Biochemist: The target is a SUKH-3 domain containing protein from Streptomyces, and the binder is an 89-residue minibinder.

Target: MNQAHQAPQAPQAPGAAQTPPTRPARQPIDRLDVTRFSVAVDAALRDAGWQPGRWDMHRAEVWADTLRAHTSPAGHRHAVFPAAVEAWAEFGGLHIQPPGAGREIAPTPFRIDPLHGLHLARTLGDLGHALETEICPLGEESDGQALLTIDAEGRVYSLDHTGDWYLGPTLDAALSTLVTGALPARLARA

Starting design: GEEVRRRLDELQARTGPGSHLVRRILLSAKHYLDVKDREEKRQFREYLQEQIRKVREEFGEELDAVRREVLSLVKGALDADEAEERRRS

In silico complex, binder last:
């Protein structure tokens, strides 16, 4: 039983029969679960080692403990919150190398690893104060030229020497921005 | 407690990979049950309550029975844990 699905590939020659799905359409969840990522974004994530269901809470908790234990010489401490922990559990450890020239800008490689921001607790505290939220490290892009960050509501930002940039209202949107080379919105300076 | 975790495990097996939002809520709820620090637990509880509200608001009647059961069980566990915390204070 079991033929199923179309796992569509390029269409075969004309007249090739399309087999009906062998899984009955008995769950409305398929209509709710439209493709999470575009084909290009999905491919880039899988090339880096991601797959649906990826979830490493142990690694995320180790990072959370490391960030919480860190205090800058002047006493600044990191905020750690559930949106960040979830992001790390699903995407932590990935090094994503987007292919292609990008939609509006050339995409650059990036990593999900909050320790790239370990020593920036003051900087992220200041940004969080200006944005009226808490900000936590998420990773880096362009071999450390920019810091990726996430806020308590799941919004994602990139911070580099030219400014602070809004990448999207959710991690999924930000991953799409980074992979496709969509132009991020520049934040106004406080 | 342990009975809630067992029910979440059973529902996880039934949820399938196609609904990442509900599955994430379920997985985060299992983590919530292990959180010991009172302030961290409160933060996770508030976050999960908001995520449940957003999923119900956005998808409402499109949620199937398994997904509605997951959200209901998670919300019930969060409410019960909050009530127990107030009795201890």
């Amino acid at each position: 039983m079991n033929q199923a699905h179309q796992a569509p590939q390029a269409p075969q020659a004309p007249g090739a029969a399309q087999t009906p799905p062998t899984r009955p359409a008995r769950q409305p969840i398929d209509r709710l679960d439209v493709t999470r990522f575009s084909v290009a974004v999905d491919a880039a994530l899988r090339d880096a080692g991601w797959q649906p269901g990826r979830w490493d809470m142990h690694r995320a908790e180790v990072w959370a403990d490391t960030l919480r234990a860190h205090t800058s010489p002047a006493g600044h401490r990191h905020a750690v919150f559930p949106a960040a922990v979830e992001a790390w559990a699903e995407f932590g450890g990935l090094h994503i190398q987007p292919p292609g020239a990008g939609r509006e800008i050339a995409p650059t490689p990036f990593r999900i690893d909050p320790l790239h921001g370990l020593h920036l607790a003051r900087t992220l505290g200041d940004l969080g104060h200006a944005l009226e939220t808490e900000i936590c490290p998420l990773g880096e892009e362009s071999d450390g030229q920019a810091l990726l960050t996430i806020d308590a509501e799941g919004r994602v930002y990139s911070l580099d020497h030219t400014g602070d940039w809004y990448l999207g209202p959710t991690l999924d949107a930000a991953l799409s921005t980074l992979v496709t080379g969509a132009l991020p919105a520049r934040l106004a300076r406080a | 407690g342990e009975e809630v975790r067992r029910r979440l495990d059973e529902l996880q097996a039934r949820t399938g990979p196609g609904s990442h939002l509900v599955r994430r809520i379920l997985l985060s709820a299992k983590h919530y049950l292990d959180v010991k620090d009172r302030e961290e637990k409160r933060q996770f509880r508030e976050y999960l309550q908001e995520q449940i509200r957003k999923v119900r608001e956005e998808f409402g009647e499109e949620l199937d029975a398994v997904r509605r059961e997951v959200l209901s069980l998670v919300k019930g566990a969060l409410d019960a844990d909050e009530a127990e915390e107030r009795r201890r204070s």

How does this design sit?

Structural biologist: Every structure and effect here comes from computer prediction, not measurement. The binder docks mainly through its second and third helices. From helix 2, His20 meets target Arg36, Arg24 and Leu27 lie against target Trp55, and His31 touches target Met57 and Glu61. From helix 3, Glu40 pairs with target Arg68, while Phe44 and Tyr47 cover the area around target Pro82. Binder Arg24, Ser28 and Tyr47 converge on target Glu86, and binder Ser19 and Arg67 reach target Asp33.

Biochemist: The first round mutates the binder with His20→Arg. What happens?

Structural biologist: The variant is predicted to bind far more weakly. Histidine, usually neutral, rests against target Arg36, so an arginine here may bring two positive charges together. That is an inference, since the variant has no reliable pose. The starting sequence remains the working design.

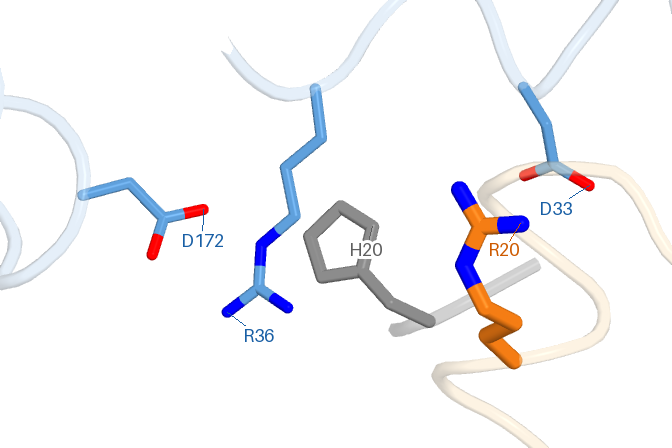
His20→Arg overlaid on the earlier pose, with the old side chain gray, the new one orange, and target Asp33, Arg36 and Asp172 blue. In every panel, a dashed line is a polar contact in that particular model; only those that persist from model to model count as bonds in the text.

Biochemist: What about Glu40→Trp, in helix 3?

Structural biologist: That is predicted to bind far more tightly. Glutamate forms a salt bridge with target Arg68. Tryptophan gives up the charge pair but still lies against that arginine, spreads across target Val80, Phe81, Pro82 and Val85, and hydrogen-bonds to target Glu61. The indole probably suits this site because it covers a hydrophobic patch while offering an NH to the acid beside it. The pose shifts, and binder Phe44 loses target Val85. Trp40 joins the working design.

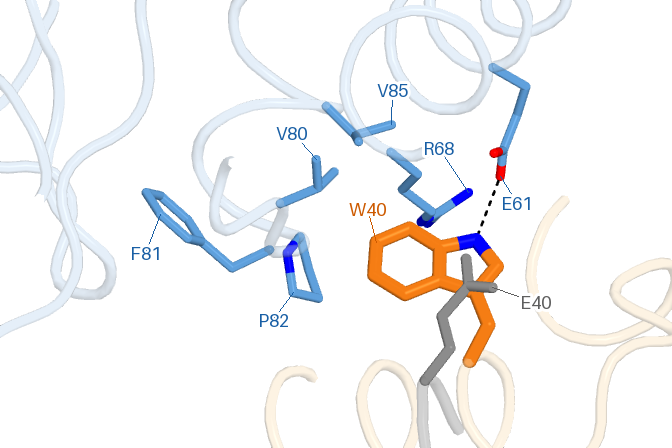
Glu40→Trp with target Glu61, Arg68, Val80, Phe81, Pro82 and Val85.

Biochemist: And Gln43→Glu, a turn further along?

Structural biologist: It is predicted to bind much more weakly, so Gln43 stays. Glutamine sits against target Pro82 and hydrogen-bonds to the backbone of target Val80. Glutamate instead forms a salt bridge with target Arg68, in a different pose. It cannot donate a hydrogen bond as the amide can, and the new attraction may draw the binder away from a better fit.

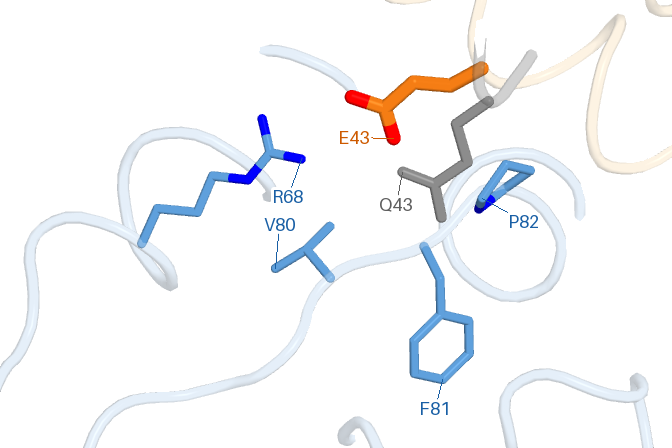
Gln43→Glu with target Arg68, Val80, Phe81 and Pro82.

Biochemist: How does Gly18→Val fare, in the loop before helix 2?

Structural biologist: With valine, the design is predicted to bind far more weakly, and glycine is kept. Neither residue holds a target contact, so contacts don't explain it. The pose shifts, perhaps because the loop needs backbone angles that glycine allows and branched valine resists.

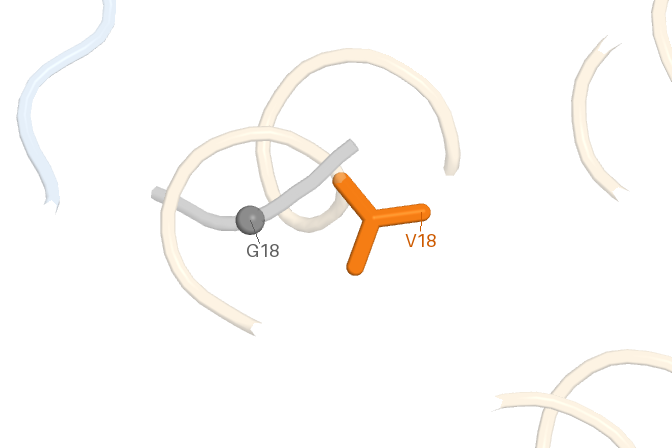
Gly18→Val, with the earlier binder overlaid on the new pose and no target residue near enough to draw.

Biochemist: What does Glu62→Gln do, in the loop after helix 3?

Structural biologist: This variant is predicted to bind more weakly and is set aside. Glutamate touches target Pro28, whereas glutamine has no settled partner. The pose also shifts, with binder Phe44 gaining packing against target Glu86 and binder Arg24 losing it. The cost could lie in that rearrangement.

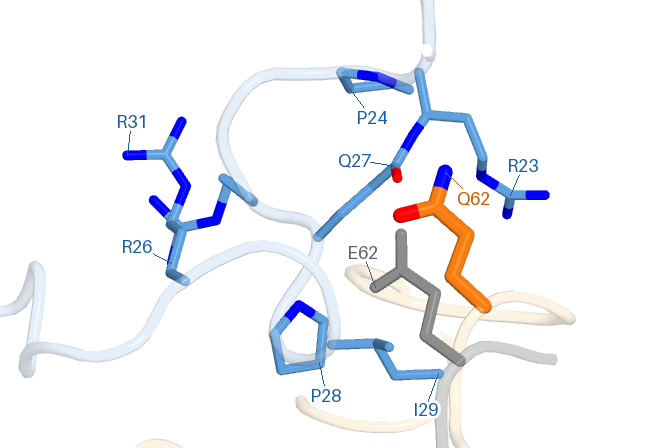
Glu62→Gln with target residues including Gln27, Pro28, Ile29 and Arg31.

Biochemist: Next is Ser28→Asn, in helix 2.

Structural biologist: It is predicted to bind more weakly, so serine remains. Both residues hydrogen-bond to target Glu86, and asparagine also presses against target Trp55. Since the pose shifts, the larger side chain may be crowding the site.

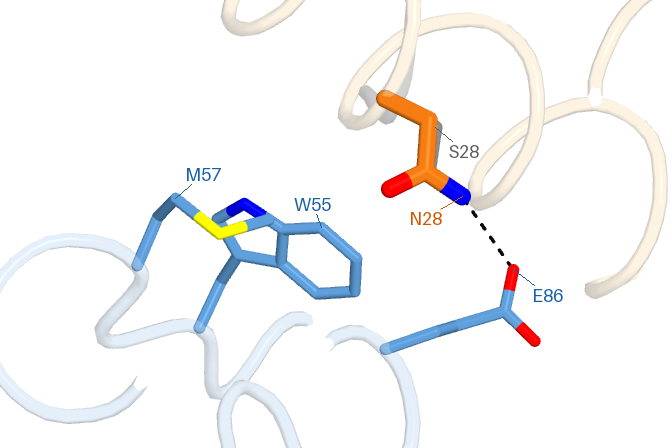
Ser28→Asn with target Trp55, Met57 and Glu86.

Biochemist: And Tyr47→Thr, in helix 3?

Structural biologist: The prediction is for much weaker binding. Tyrosine lies across target Pro82, Ala83 and Glu86 and hydrogen-bonds to that glutamate. The variant cannot be placed with confidence. Threonine also has a hydroxyl, but presumably lacks the reach and the broad ring surface. Tyr47 stays.

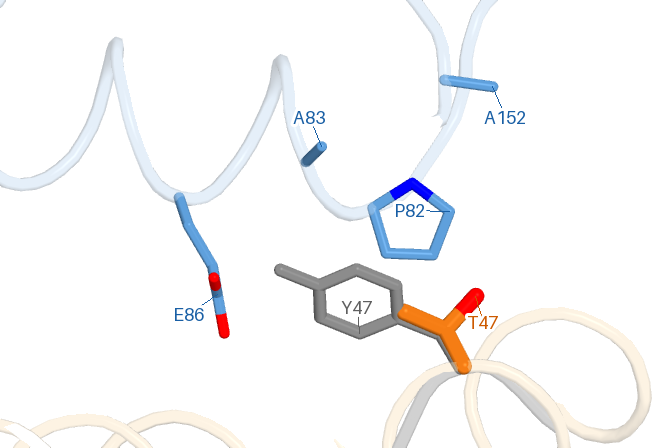
Tyr47→Thr overlaid on the earlier pose, with target Pro82, Ala83, Glu86 and Ala152.

Biochemist: What comes of Leu27→Met, in helix 2?

Structural biologist: Predicted binding is about the same. Either side chain rests on target Trp55, suggesting that its ring accepts nonpolar partners of similar size. The working design keeps leucine.

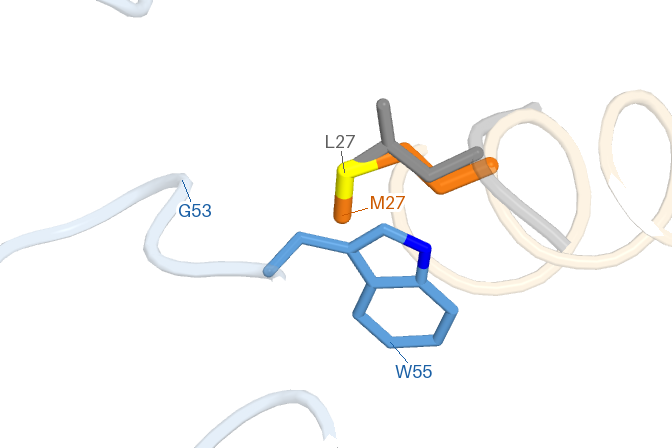
Leu27→Met with target Gly53 and Trp55.

Biochemist: How about Ser19→Leu, just before helix 2?

Structural biologist: That one is predicted to bind far more weakly and is dropped. The starting backbone hydrogen bond to target Asp33 is already absent from the working design, and neither serine nor leucine consistently touches the target. The pose shifts, so a bulky hydrophobic residue may disturb the loop, but the contacts offer no explanation.

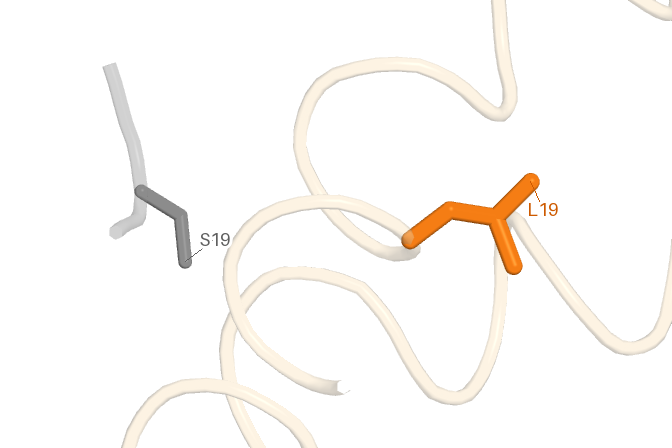
Ser19→Leu, with the earlier binder overlaid on the new pose and no target residue near enough to draw.

Biochemist: This round tries Ser28→Thr. What is the result?

Structural biologist: It is predicted to bind about as tightly, and serine is retained. Threonine preserves the hydrogen bond to target Glu86, while binder Phe44 regains target Val85. Taken with asparagine, this suggests that a compact hydroxyl side chain fits best.

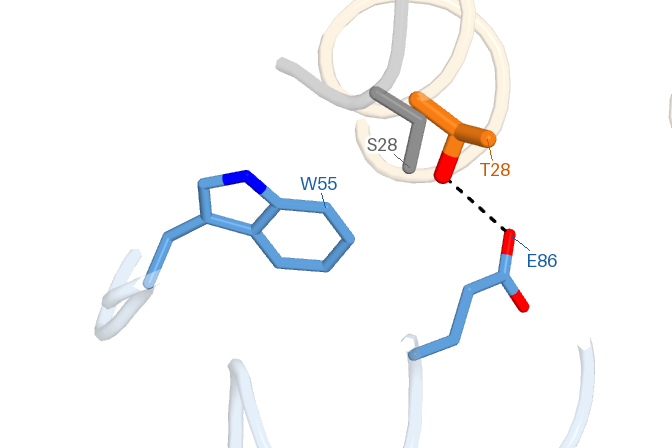
Ser28→Thr with target Trp55 and Glu86.

Biochemist: And Glu62→Asp?

Structural biologist: Predicted binding is essentially unchanged, so Glu62 stays. The shorter acid keeps the charge but loses the contact with target Pro28, which therefore seems dispensable.

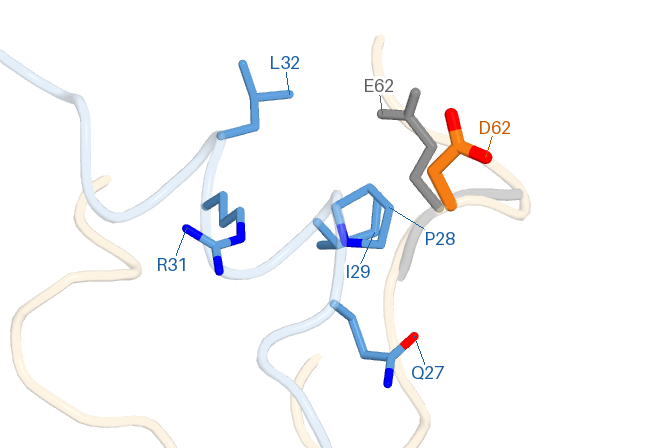
Glu62→Asp with target Gln27, Pro28, Ile29, Arg31 and Leu32.

Biochemist: What about Glu62→Thr?

Structural biologist: Again it is predicted to bind about equally well, and the working design stands. Threonine lacks both the charge and the contact with target Pro28. Neither loss alone, then, explains the glutamine result.

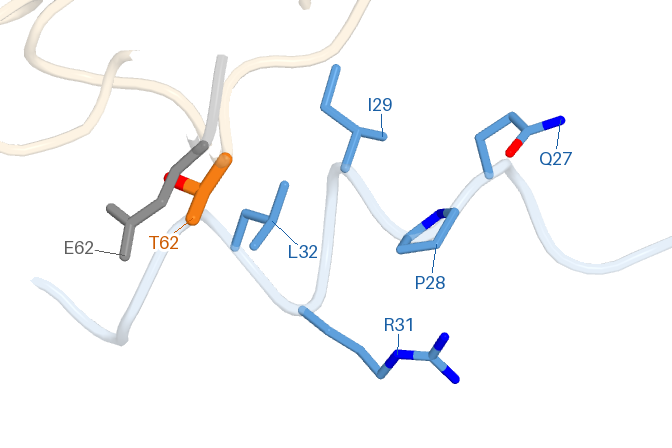
Glu62→Thr with target Gln27, Pro28, Ile29, Arg31 and Leu32.

Biochemist: How does Glu58→Arg do, near the end of helix 3?

Structural biologist: It makes no real difference to predicted binding and isn't carried forward. The pose shifts, but neither residue has a lasting target contact, which may be why either charge is tolerated.

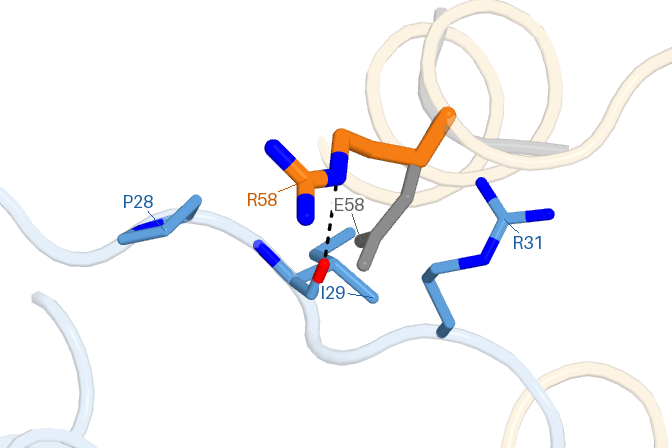
Glu58→Arg with target Pro28, Ile29 and Arg31.

Biochemist: And Tyr47→Glu?

Structural biologist: The design is predicted to bind far more weakly, with no dependable pose. The ring covering target Pro82 and Ala83 is gone, and an acid replaces the hydrogen-bond partner of target Glu86. Repulsion may contribute, but neutral threonine also fares poorly, so losing tyrosine's packing and reach is the likelier shared cause. Tyrosine is kept.

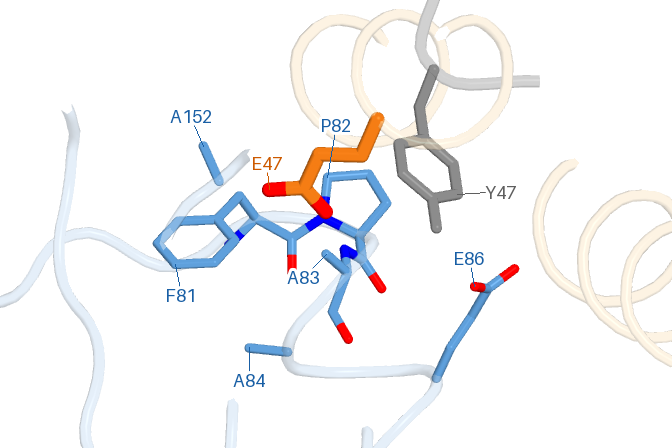
Tyr47→Glu overlaid on the earlier pose, with target residues including Pro82, Ala83 and Glu86.

Biochemist: What happens with Arg24→Lys, in helix 2?

Structural biologist: Predicted binding holds about level, and arginine remains. Both side chains lie on target Trp55, close to the like charge of target Arg36. Lysine loses the packing and salt bridge with target Glu86, so that pairing appears optional.

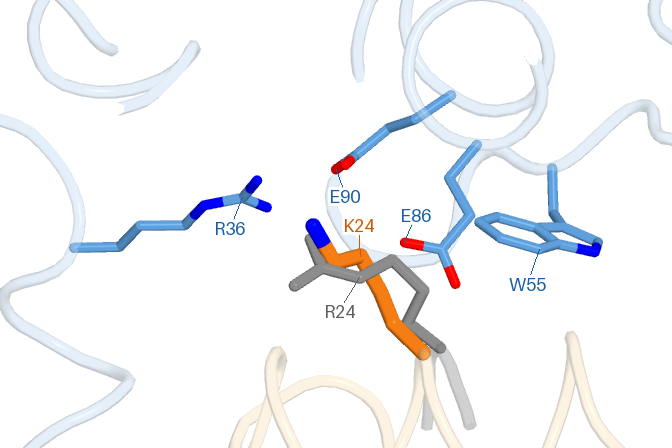
Arg24→Lys with target Arg36, Trp55, Glu86 and Glu90.

Biochemist: And Arg24→His?

Structural biologist: With histidine, it is predicted to bind much more weakly, so Arg24 stays. No trustworthy pose emerges to compare with arginine's contacts on target Trp55 and Glu86. Arginine and lysine are both long and positive, plausibly suiting an aromatic surface beside an acid, while histidine is shorter and mostly neutral. These variants don't separate length from charge.

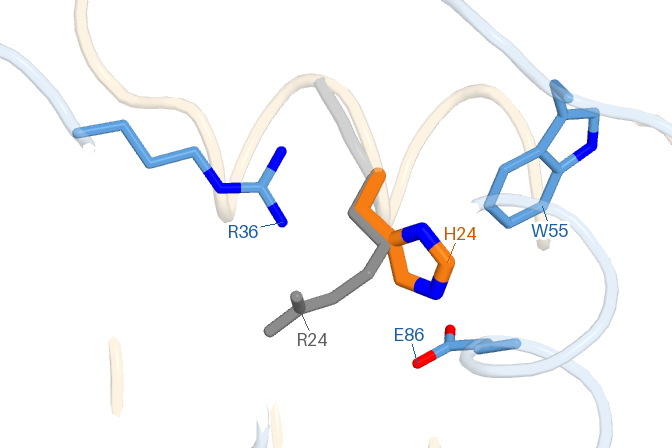
Arg24→His overlaid on the earlier pose, with target Arg36, Trp55 and Glu86.

Biochemist: What about Arg67→Glu, in helix 4?

Structural biologist: It is predicted to bind more tightly and becomes the working design. Arginine's starting salt bridge to target Asp33 is already gone, and neither residue keeps a target contact. The pose shifts. Longer-range electrostatics or a change within the binder could be responsible, but direct contacts don't account for the gain.

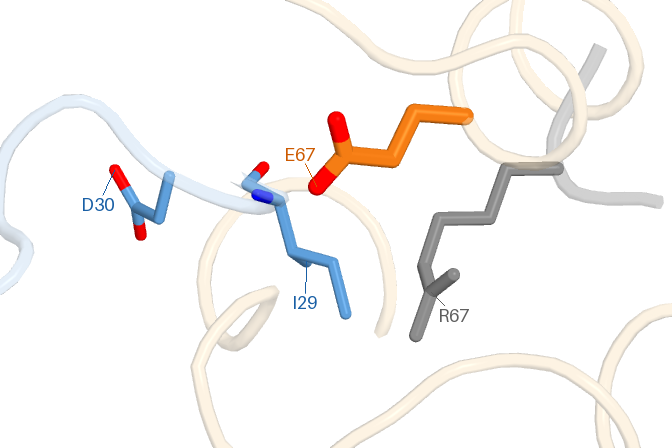
Arg67→Glu with target Ile29 and Asp30.

Biochemist: Which design comes out best overall?

Structural biologist: The one carrying Glu40→Trp + Arg67→Glu, which is predicted to bind far more tightly than the start, with a confidently modelled interface.

Final design: GEEVRRRLDELQARTGPGSHLVRRILLSAKHYLDVKDREWKRQFREYLQEQIRKVREEFGEELDAVEREVLSLVKGALDADEAEERRRS

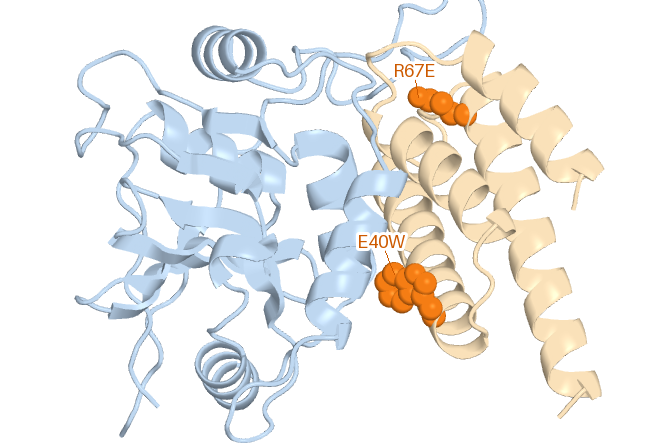
The final complex, with the target pale blue, the binder pale orange, and the side chains from Glu40→Trp + Arg67→Glu as orange spheres.

Biochemist: So what does this target want from a binder?

Structural biologist: The predictions favor aromatic side chains that cover the target's surface from Val80 to Val85 while hydrogen-bonding to nearby acids: binder Trp40 to target Glu61, and binder Tyr47 to target Glu86. Binder Gln43 and Phe44 add packing on target Pro82.

Along binder helix 2, they favor histidine over arginine at 20, beside target Arg36. Target Trp55 is suited by a long positive residue at binder position 24 and leucine or methionine at 27, and target Glu86 by a small hydroxyl at binder position 28. Binder His31 contacts target Met57 and Glu61, though it is never varied. At the binder's periphery, glutamate is preferred to arginine at 67, position 58 takes either charge, and 62 accepts glutamate, aspartate or threonine.

The predictions argue against replacing binder Tyr47 with a small or acidic residue, putting bulky hydrophobic residues at loop positions 18 and 19, and introducing His24, Asn28, Glu43 or Gln62. On this surface, they favor close packing with well-placed hydrogen bonds over simply adding a salt bridge.